Q: What chemical problem does this site pose for an antibody?

A: The target is a Bacillus group-specific protein, possibly just one domain of it. Its site mixes greasy helix and strand surfaces with lysines and an arginine, so a binder has to cover nonpolar patches while accommodating the charges among them.

Q: Here are the target and the starting Fv, numbered sequentially along each chain.

Target: MKVLEKKIKKMMMDLKYLMNHGEVDMDIADVRYQKMLFVALEATGKDYTLHLHEQDKSFLSVSLV

Starting design: VH: QVQLVQSGAEVKKPGSSVKVSCKASGGTFSDFDPSWVRQAPGQGLEWMGWILPEEGVTNYAQKFQGRVIITADESSNTAYMELNSLKSEDTAVYYCAKEGPTYTSSGYIEYYLGFDIWGQGTMVTVSS VL: DIVLTQTPLSLPVSLGDQASISCRSSQSLLQSNGITYLHWYLQKPGQSPKLLIYKVSNRFSGVPDRFSGSGSGTDFTLKISRVEAEDLGVYFCSQSRTVLKTTFGAGTKLELK

Here is the predicted structure of the unmutated complex.
């Protein structure tokens, strides 16, 4: 199975989780994944903020406003 | 070590289009996400956009939205920037550049390292 | 868009001088995660820009320790403790407050008196 297909599935899961719960965490080091997800999130027109995960600094948290 | 080699200088008429290439060597195309930055003579740097080559995702500066098309060809390790409806103010050197991940001394990948590798630049002259 | 304002636009120096270049942003560059995505580049005549300082104060590989960066929020400074001939050129600051977009300052030309 292609790595891209797994990445798209993960992005759809993260976006769904974000819409349902208002916050989602992701790997702070995975810049390419972040770019892909943020382009999709910008297309929704929703406002969001970024912050470092309080308990685990290896994660970036995205919160809907 | 990745190197970015760009296509040669071009002279264009107003209203035409230009397509500049940027070939990566010393690494695979999936290992870098090129950005395009231009510089008019005697002026500053102006970011145009980037592409995620594997994902096919682009993002453009508002100024160029609708005129710029950034593409990539994974089989040739080459990215392209096409600028349409050229005007004399589009006369500039066009650079491709990449953001590079780096490892810290602890082995952690350092996020948001700026543009660490730049192509040599491509002069595009638009004159009537 | 976030605007970066560099001052001065031209900085005449003698070799051995200390030089100080300012970059001011129209919005705070401090993310809630404590990271500030401000970088400095040097462009020598006829060359592509080269990365000097990333994330405010970190010297890129091979950059001499006479270069230092500092600042927070909206105000950032690049200092050169003793200017050498190889340091002459145009200095740009840049910001990538998000990973999506980058903007540059207009540049500061470091040149001999």
């Amino acid at each position: 199975m292609k790595v891209l297909e797994k990445k798209i599935k993960k992005m759809m899961m993260d976006l769904k989780y974000l819409m349902n719960h208002g916050e989602v965490d992701m790997d702070i080091a995975d810049v390419r994944y972040q770019k892909m997800l943020f382009v999709a999130l910008e297309a929704t027109g929703k406002d969001y903020t970024l912050h470092l995960h309080e308990q685990d600094k290896s994660f970036l948290s995205v919160s809907l406003v | 070590q990745v190197q970015l080699v760009q296509s040669g200088a071009e002279v264009k008429k107003p209203g035409s289009s230009v397509k500049v290439s940027c070939k990566a060597s010393g690494g695979t195309f999936s290992d870098f996400d090129p950005s395009w930055v231009r510089q008019a003579p005697g002026q500053g740097l102006e970011w145009m956009g980037w592409i995620l080559p594997e994902e096919g995702v682009t993002n453009y500066a508002q100024k160029f939205q609708g005129r710029v098309i950034i593409t990539a060809d994974e089989s040739s390790n080459t990215a392209y920037m096409e600028l349409n409806s050229l005007k004399s103010e589009d006369t500039a050197v066009y650079y491709c550049a990449k953001e590079g991940p780096t490892y810290t001394s602890s082995g952690y990948i350092e996020y948001y390292l700026g543009f660490d590798i730049w192509g040599q630049g491509t002069m595009v002259t638009v004159s009537s | 868009d976030i605007v970066l304002t560099q001052t001065p636009l031209s900085l005449p120096v003698s070799l051995g001088d200390q030089a100080s270049i300012s970059c001011r942003s129209s919005q705070s560059l401090l993310q809630s995660n404590g990271i500030t995505y401000l970088h400095w580049y040097l462009q020598k005549p006829g060359q592509s820009p080269k990365l000097l300082i990333y994330k405010v104060s970190n010297r890129f590989s091979g950059v001499p320790d006479r270069f230092s960066g500092s600042g927070s929020g909206t105000d950032f400074t690049l200092k050169i403790s003793r200017v050498e001939a190889e340091d002459l050129g145009v200095y740009f600051c840049s910001q990538s407050r998000t990973v999506l977009k980058t903007t540059f300052g207009a540049g500061t030309k470091l040149e001999l008196k």

How do they meet?

A: All structures and outcomes here come from computation, not from experiment. Binder residues carry VH or VL, and the rest are the target's. VH D33, VH E55 and VH E99 form salt bridges with the helical residues R32, K7 and K35, respectively. VH CDR-H2 and VL CDR-L3 cover helix surface, while VL CDR-L1 reaches a strand at L50 and H51. Each trial is compared with the reference, the best design so far.

Q: What does the first trial, VH E99W in CDR-H3, do?

A: It is predicted to be deleterious. The glutamate pairs with target K35, whereas tryptophan gives no reliable pose. Losing the countercharge and adding bulk probably both matter.

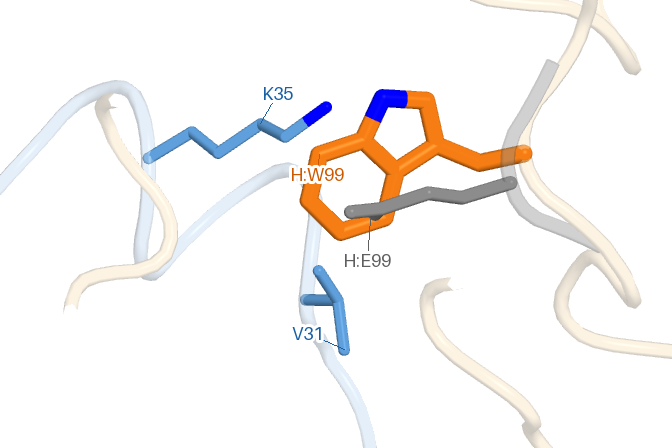
VH E99W near target V31 and K35, with the old side chain gray, the new one orange and target residues blue. Throughout, dashed lines are the polar contacts of just the one model drawn; the description keeps to bonds found in a majority of the models.

Q: And VL S32Y, in CDR-L1?

A: The modelled interaction gets stronger. Serine touches target H51 and hydrogen-bonds to the backbone of L50 and H51. Tyrosine instead lies against I28, L50, H51 and L60 and hydrogen-bonds to Q34. Its broad ring seems to cover a nonpolar patch that serine is too small to span. This design becomes the reference.

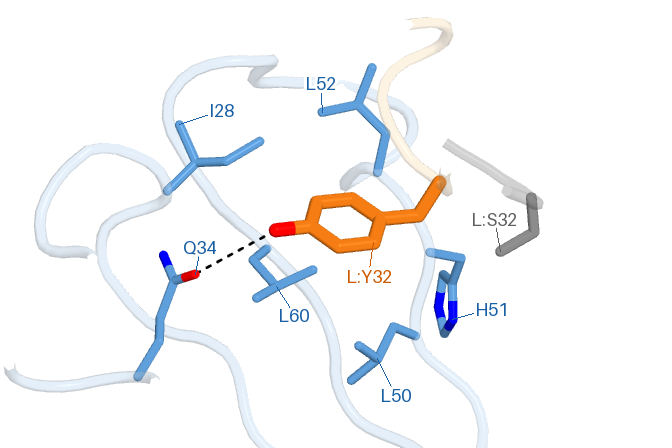
VL S32Y with target I28, Q34, L50, H51, L52 and L60.

Q: How does VH L52I fare in CDR-H2?

A: It underperforms badly in silico. Leucine rests on target K35 and M36, while isoleucine contacts R32 and K35 and loses the methionine. The two are isomers, so shape is the likely cause: branching nearer the backbone may keep isoleucine from fitting against M36.

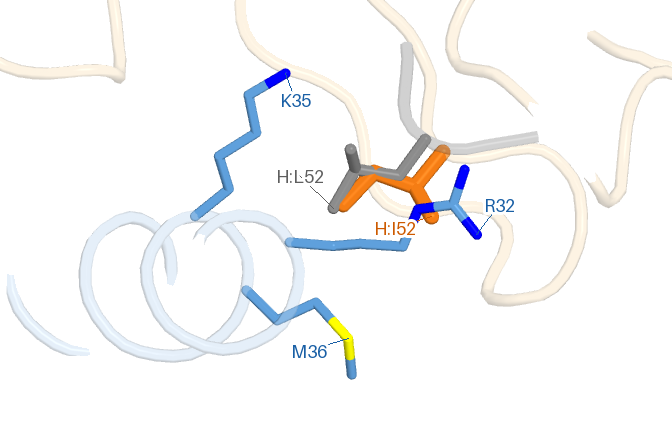
VH L52I with target R32, K35 and M36.

Q: What about VL Y32K?

A: That replacement is expected to hurt a great deal. The tyrosine's contacts with target I28, L50, H51, L60 and Q34 give way to no dependable pose. A flexible, charged side chain is presumably a poor cover for this largely nonpolar patch.

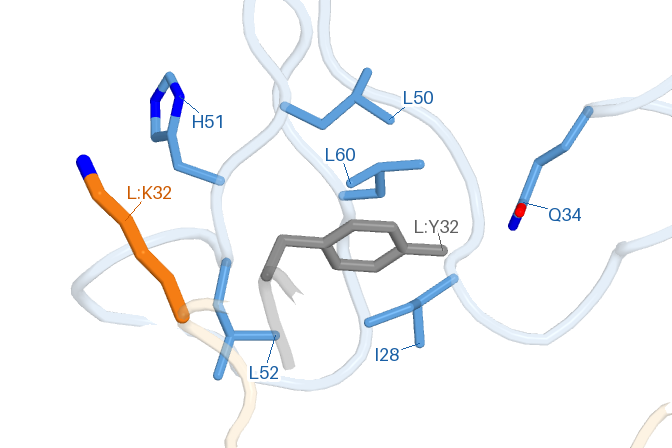
VL Y32K, with the variant laid onto the earlier design's pose, beside target I28, Q34, L50, H51, L52 and L60.

Q: And VL Y32I, at the same position?

A: The modelled interaction gets weaker. Isoleucine keeps target L50 and H51 and adds L52, but gives up I28, L60 and the hydrogen bond to Q34. Being hydrophobic is apparently not enough without the ring's reach, so tyrosine stays.

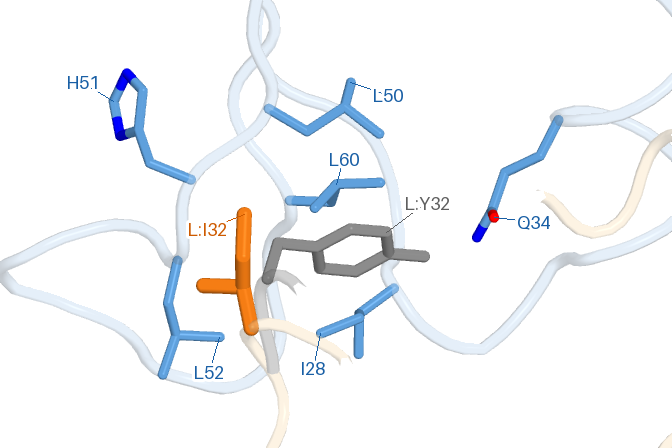
VL Y32I with target I28, Q34, L50, H51, L52 and L60.

Q: What happens with VL L100F in CDR-L3?

A: It underperforms in silico. Leucine lies along target K35, F38 and E42. Phenylalanine retains the first two but trades E42 for Q34. The rigid ring may follow the helix less well, though the contacts alone do not explain the loss.

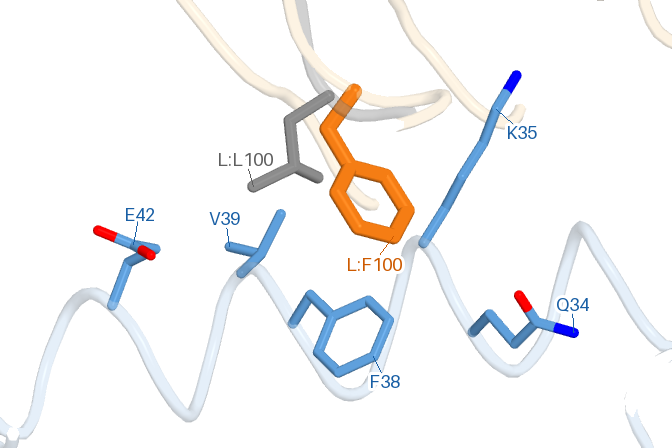
VL L100F with target Q34, K35, F38, V39 and E42.

Q: How about VH Y111E in CDR-H3?

A: The prediction is that it is deleterious. Tyrosine sits against target V31, while glutamate only grazes A29. Neighboring VH Y112 takes up contact with V31, evidently without making up the difference. A carboxylate is probably ill-suited to covering a valine.

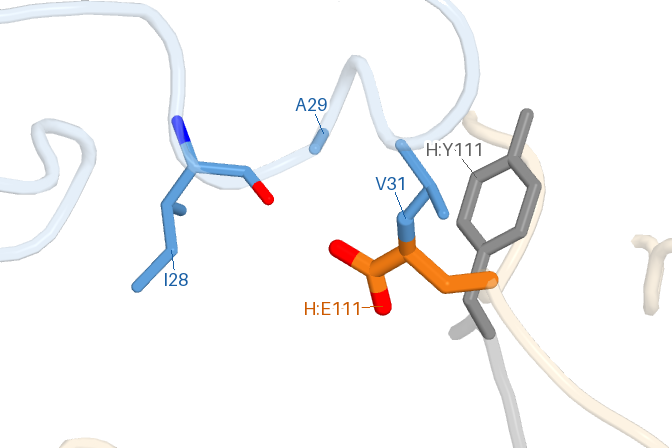
VH Y111E with target I28, A29 and V31.

Q: What does VH L52A do?

A: The modelled interaction gets much weaker. Leucine's packing against target K35 and M36 is lost, and no trustworthy pose emerges. A methyl group likely leaves that space unfilled.

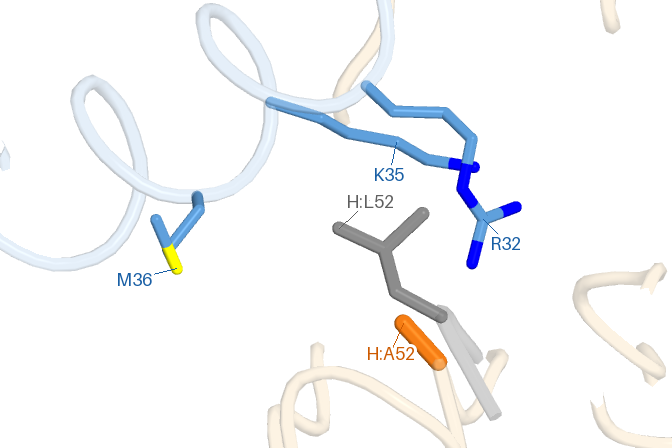
VH L52A with target R32, K35 and M36.

Q: And VH E54S, also in CDR-H2?

A: It is predicted to be neutral. Glutamate only brushes target V3, L4 and K7, and serine brushes L4 alone. Being near a lysine without a steady salt bridge seems to count for little. The reference keeps its glutamate.

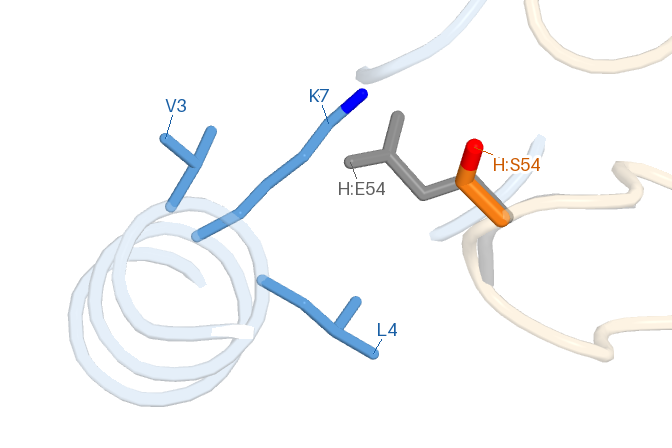
VH E54S with target V3, L4 and K7.

Q: What is the outcome of VH L52Y?

A: It is expected to hurt severely. Where leucine fits against target K35 and M36, tyrosine yields no convincing pose. Smaller, larger and differently branched side chains all fall far behind here, which suggests a snug space matched to leucine.

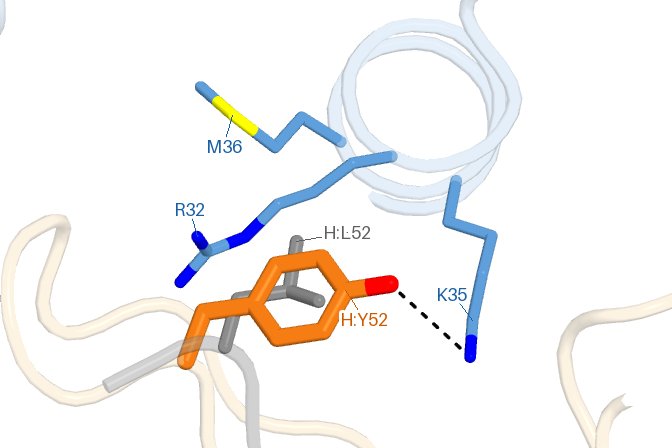
VH L52Y with target R32, K35 and M36.

Q: What about VH D31G in CDR-H1?

A: The modelled interaction is essentially unchanged. In the reference, the aspartate lies against target R32 and forms a salt bridge with it, while glycine hardly reaches it. That pairing appears dispensable, perhaps because VH D33 can also serve the arginine. The replacement is not carried forward.

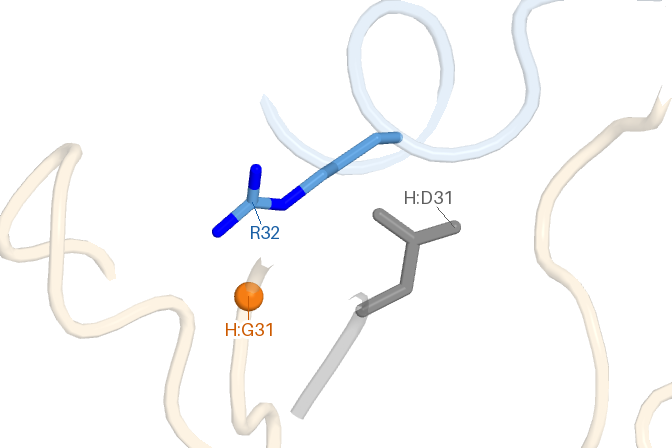
VH D31G beside target R32, with the old binder laid onto the new pose.

Q: How does VL V99I do in CDR-L3?

A: It outperforms the reference in silico and takes its place. By this stage, valine makes only glancing contact with target V31 and K35. Isoleucine settles against Q34, K35 and F38, although VL Y32 loses its hydrogen bond to Q34. The extra carbon plausibly closes a gap against the helix, outweighing that bond.

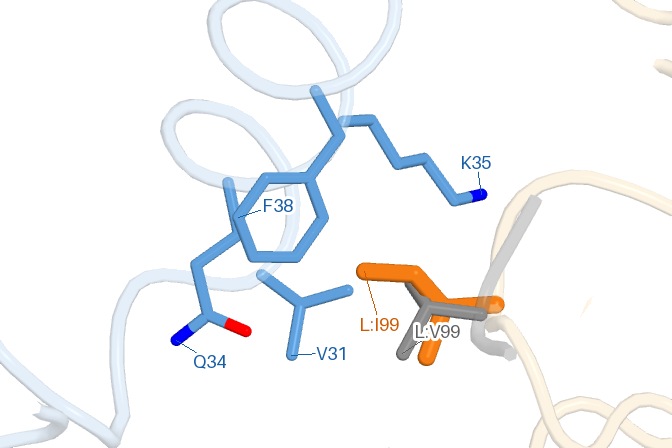
VL V99I with target V31, Q34, K35 and F38.

Q: And next door, VL T98L?

A: This one is expected to hurt. Threonine has no consistent target contact, and leucine merely skims F38 and L50. The hydrogen bond from VL Y32 to Q34 returns, so the contacts do not account for the result. Threonine may help shape the loop, and it stays.

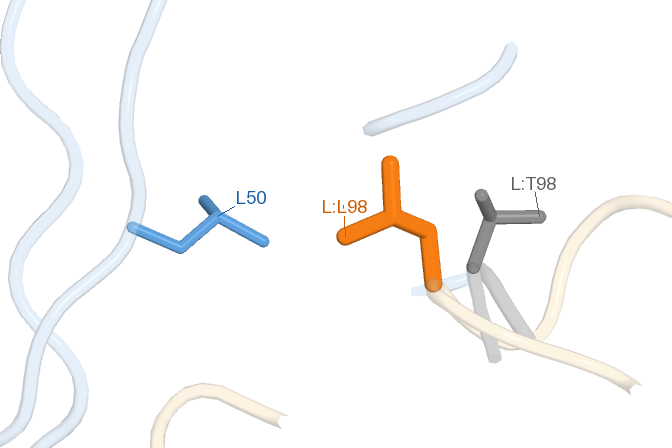
VL T98L near target L50.

Q: What does VH P53S do in CDR-H2?

A: It is predicted to be beneficial, and this design becomes the reference. Proline makes no lasting target contact, and serine only grazes R32. Elsewhere, VL Y32 gains contact with target L52, while VH S30 loses its backbone hydrogen bond to R32. The effect is probably indirect, with the loss of proline's constraint letting the loop and the whole interface resettle.

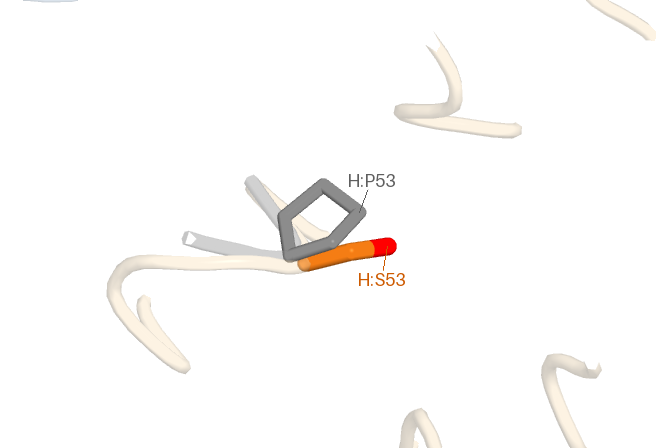
VH P53S, with no target residue close enough to be drawn.

Q: And VH L113F in CDR-H3?

A: It comes out neutral in the predictions. Leucine just reaches target V31, and phenylalanine rests on it more fully. VH Y111 already covers that valine, which may be why the added contact brings nothing. Leucine remains.

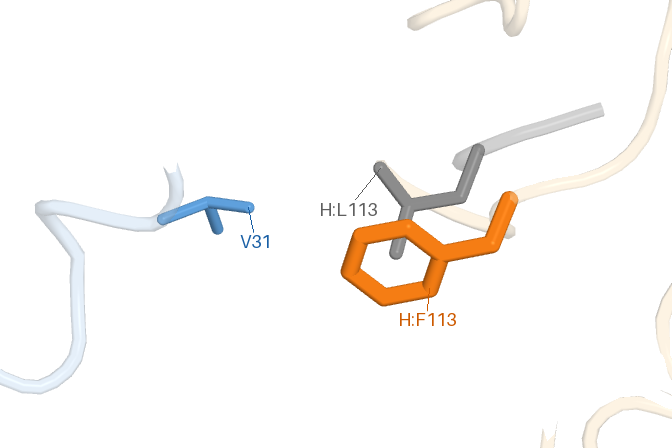
VH L113F with target V31.

Q: Which design is best overall?

A: The one carrying VL S32Y, VL V99I and VH P53S. It far outperforms the start in silico, and its interface is predicted with confidence.

Final design: VH: QVQLVQSGAEVKKPGSSVKVSCKASGGTFSDFDPSWVRQAPGQGLEWMGWILSEEGVTNYAQKFQGRVIITADESSNTAYMELNSLKSEDTAVYYCAKEGPTYTSSGYIEYYLGFDIWGQGTMVTVSS VL: DIVLTQTPLSLPVSLGDQASISCRSSQSLLQYNGITYLHWYLQKPGQSPKLLIYKVSNRFSGVPDRFSGSGSGTDFTLKISRVEAEDLGVYFCSQSRTILKTTFGAGTKLELK

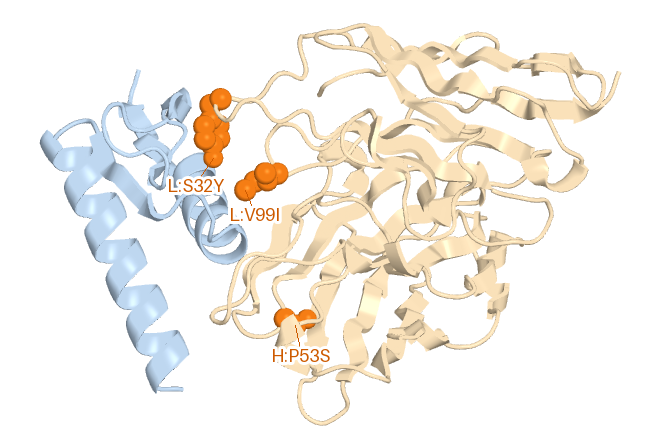
The whole final complex, with the target pale blue, the binder pale orange and side chains that differ from the start as orange spheres.

Q: So what does this target want from a binder?

A: The predictions favor closely fitted nonpolar side chains alongside well-placed acids. Tyrosine at VL 32 spans target I28, L50, H51, L52 and L60. Isoleucine at VL 99 and leucine at VL 100 cover the helix around K35 and F38, leucine at VH 52 fits K35 and M36, and tyrosine at VH 111 covers V31. Glutamate at VH 99 pairs with K35, and serine is preferred to proline at VH 53.

Other contacts are present but untested by replacement. VH D33 pairs with R32, VH E55 pairs with K7 and R32, and VH W50, VH V57 and VH N59 lie against V39.

The predictions argue against changing size or branching at VH 52, putting lysine at VL 32 or glutamate at VH 111, and adding bulk at VH 99, VL 98 or VL 100. They show little to gain from the changes tried at VH 31, VH 54 and VH 113.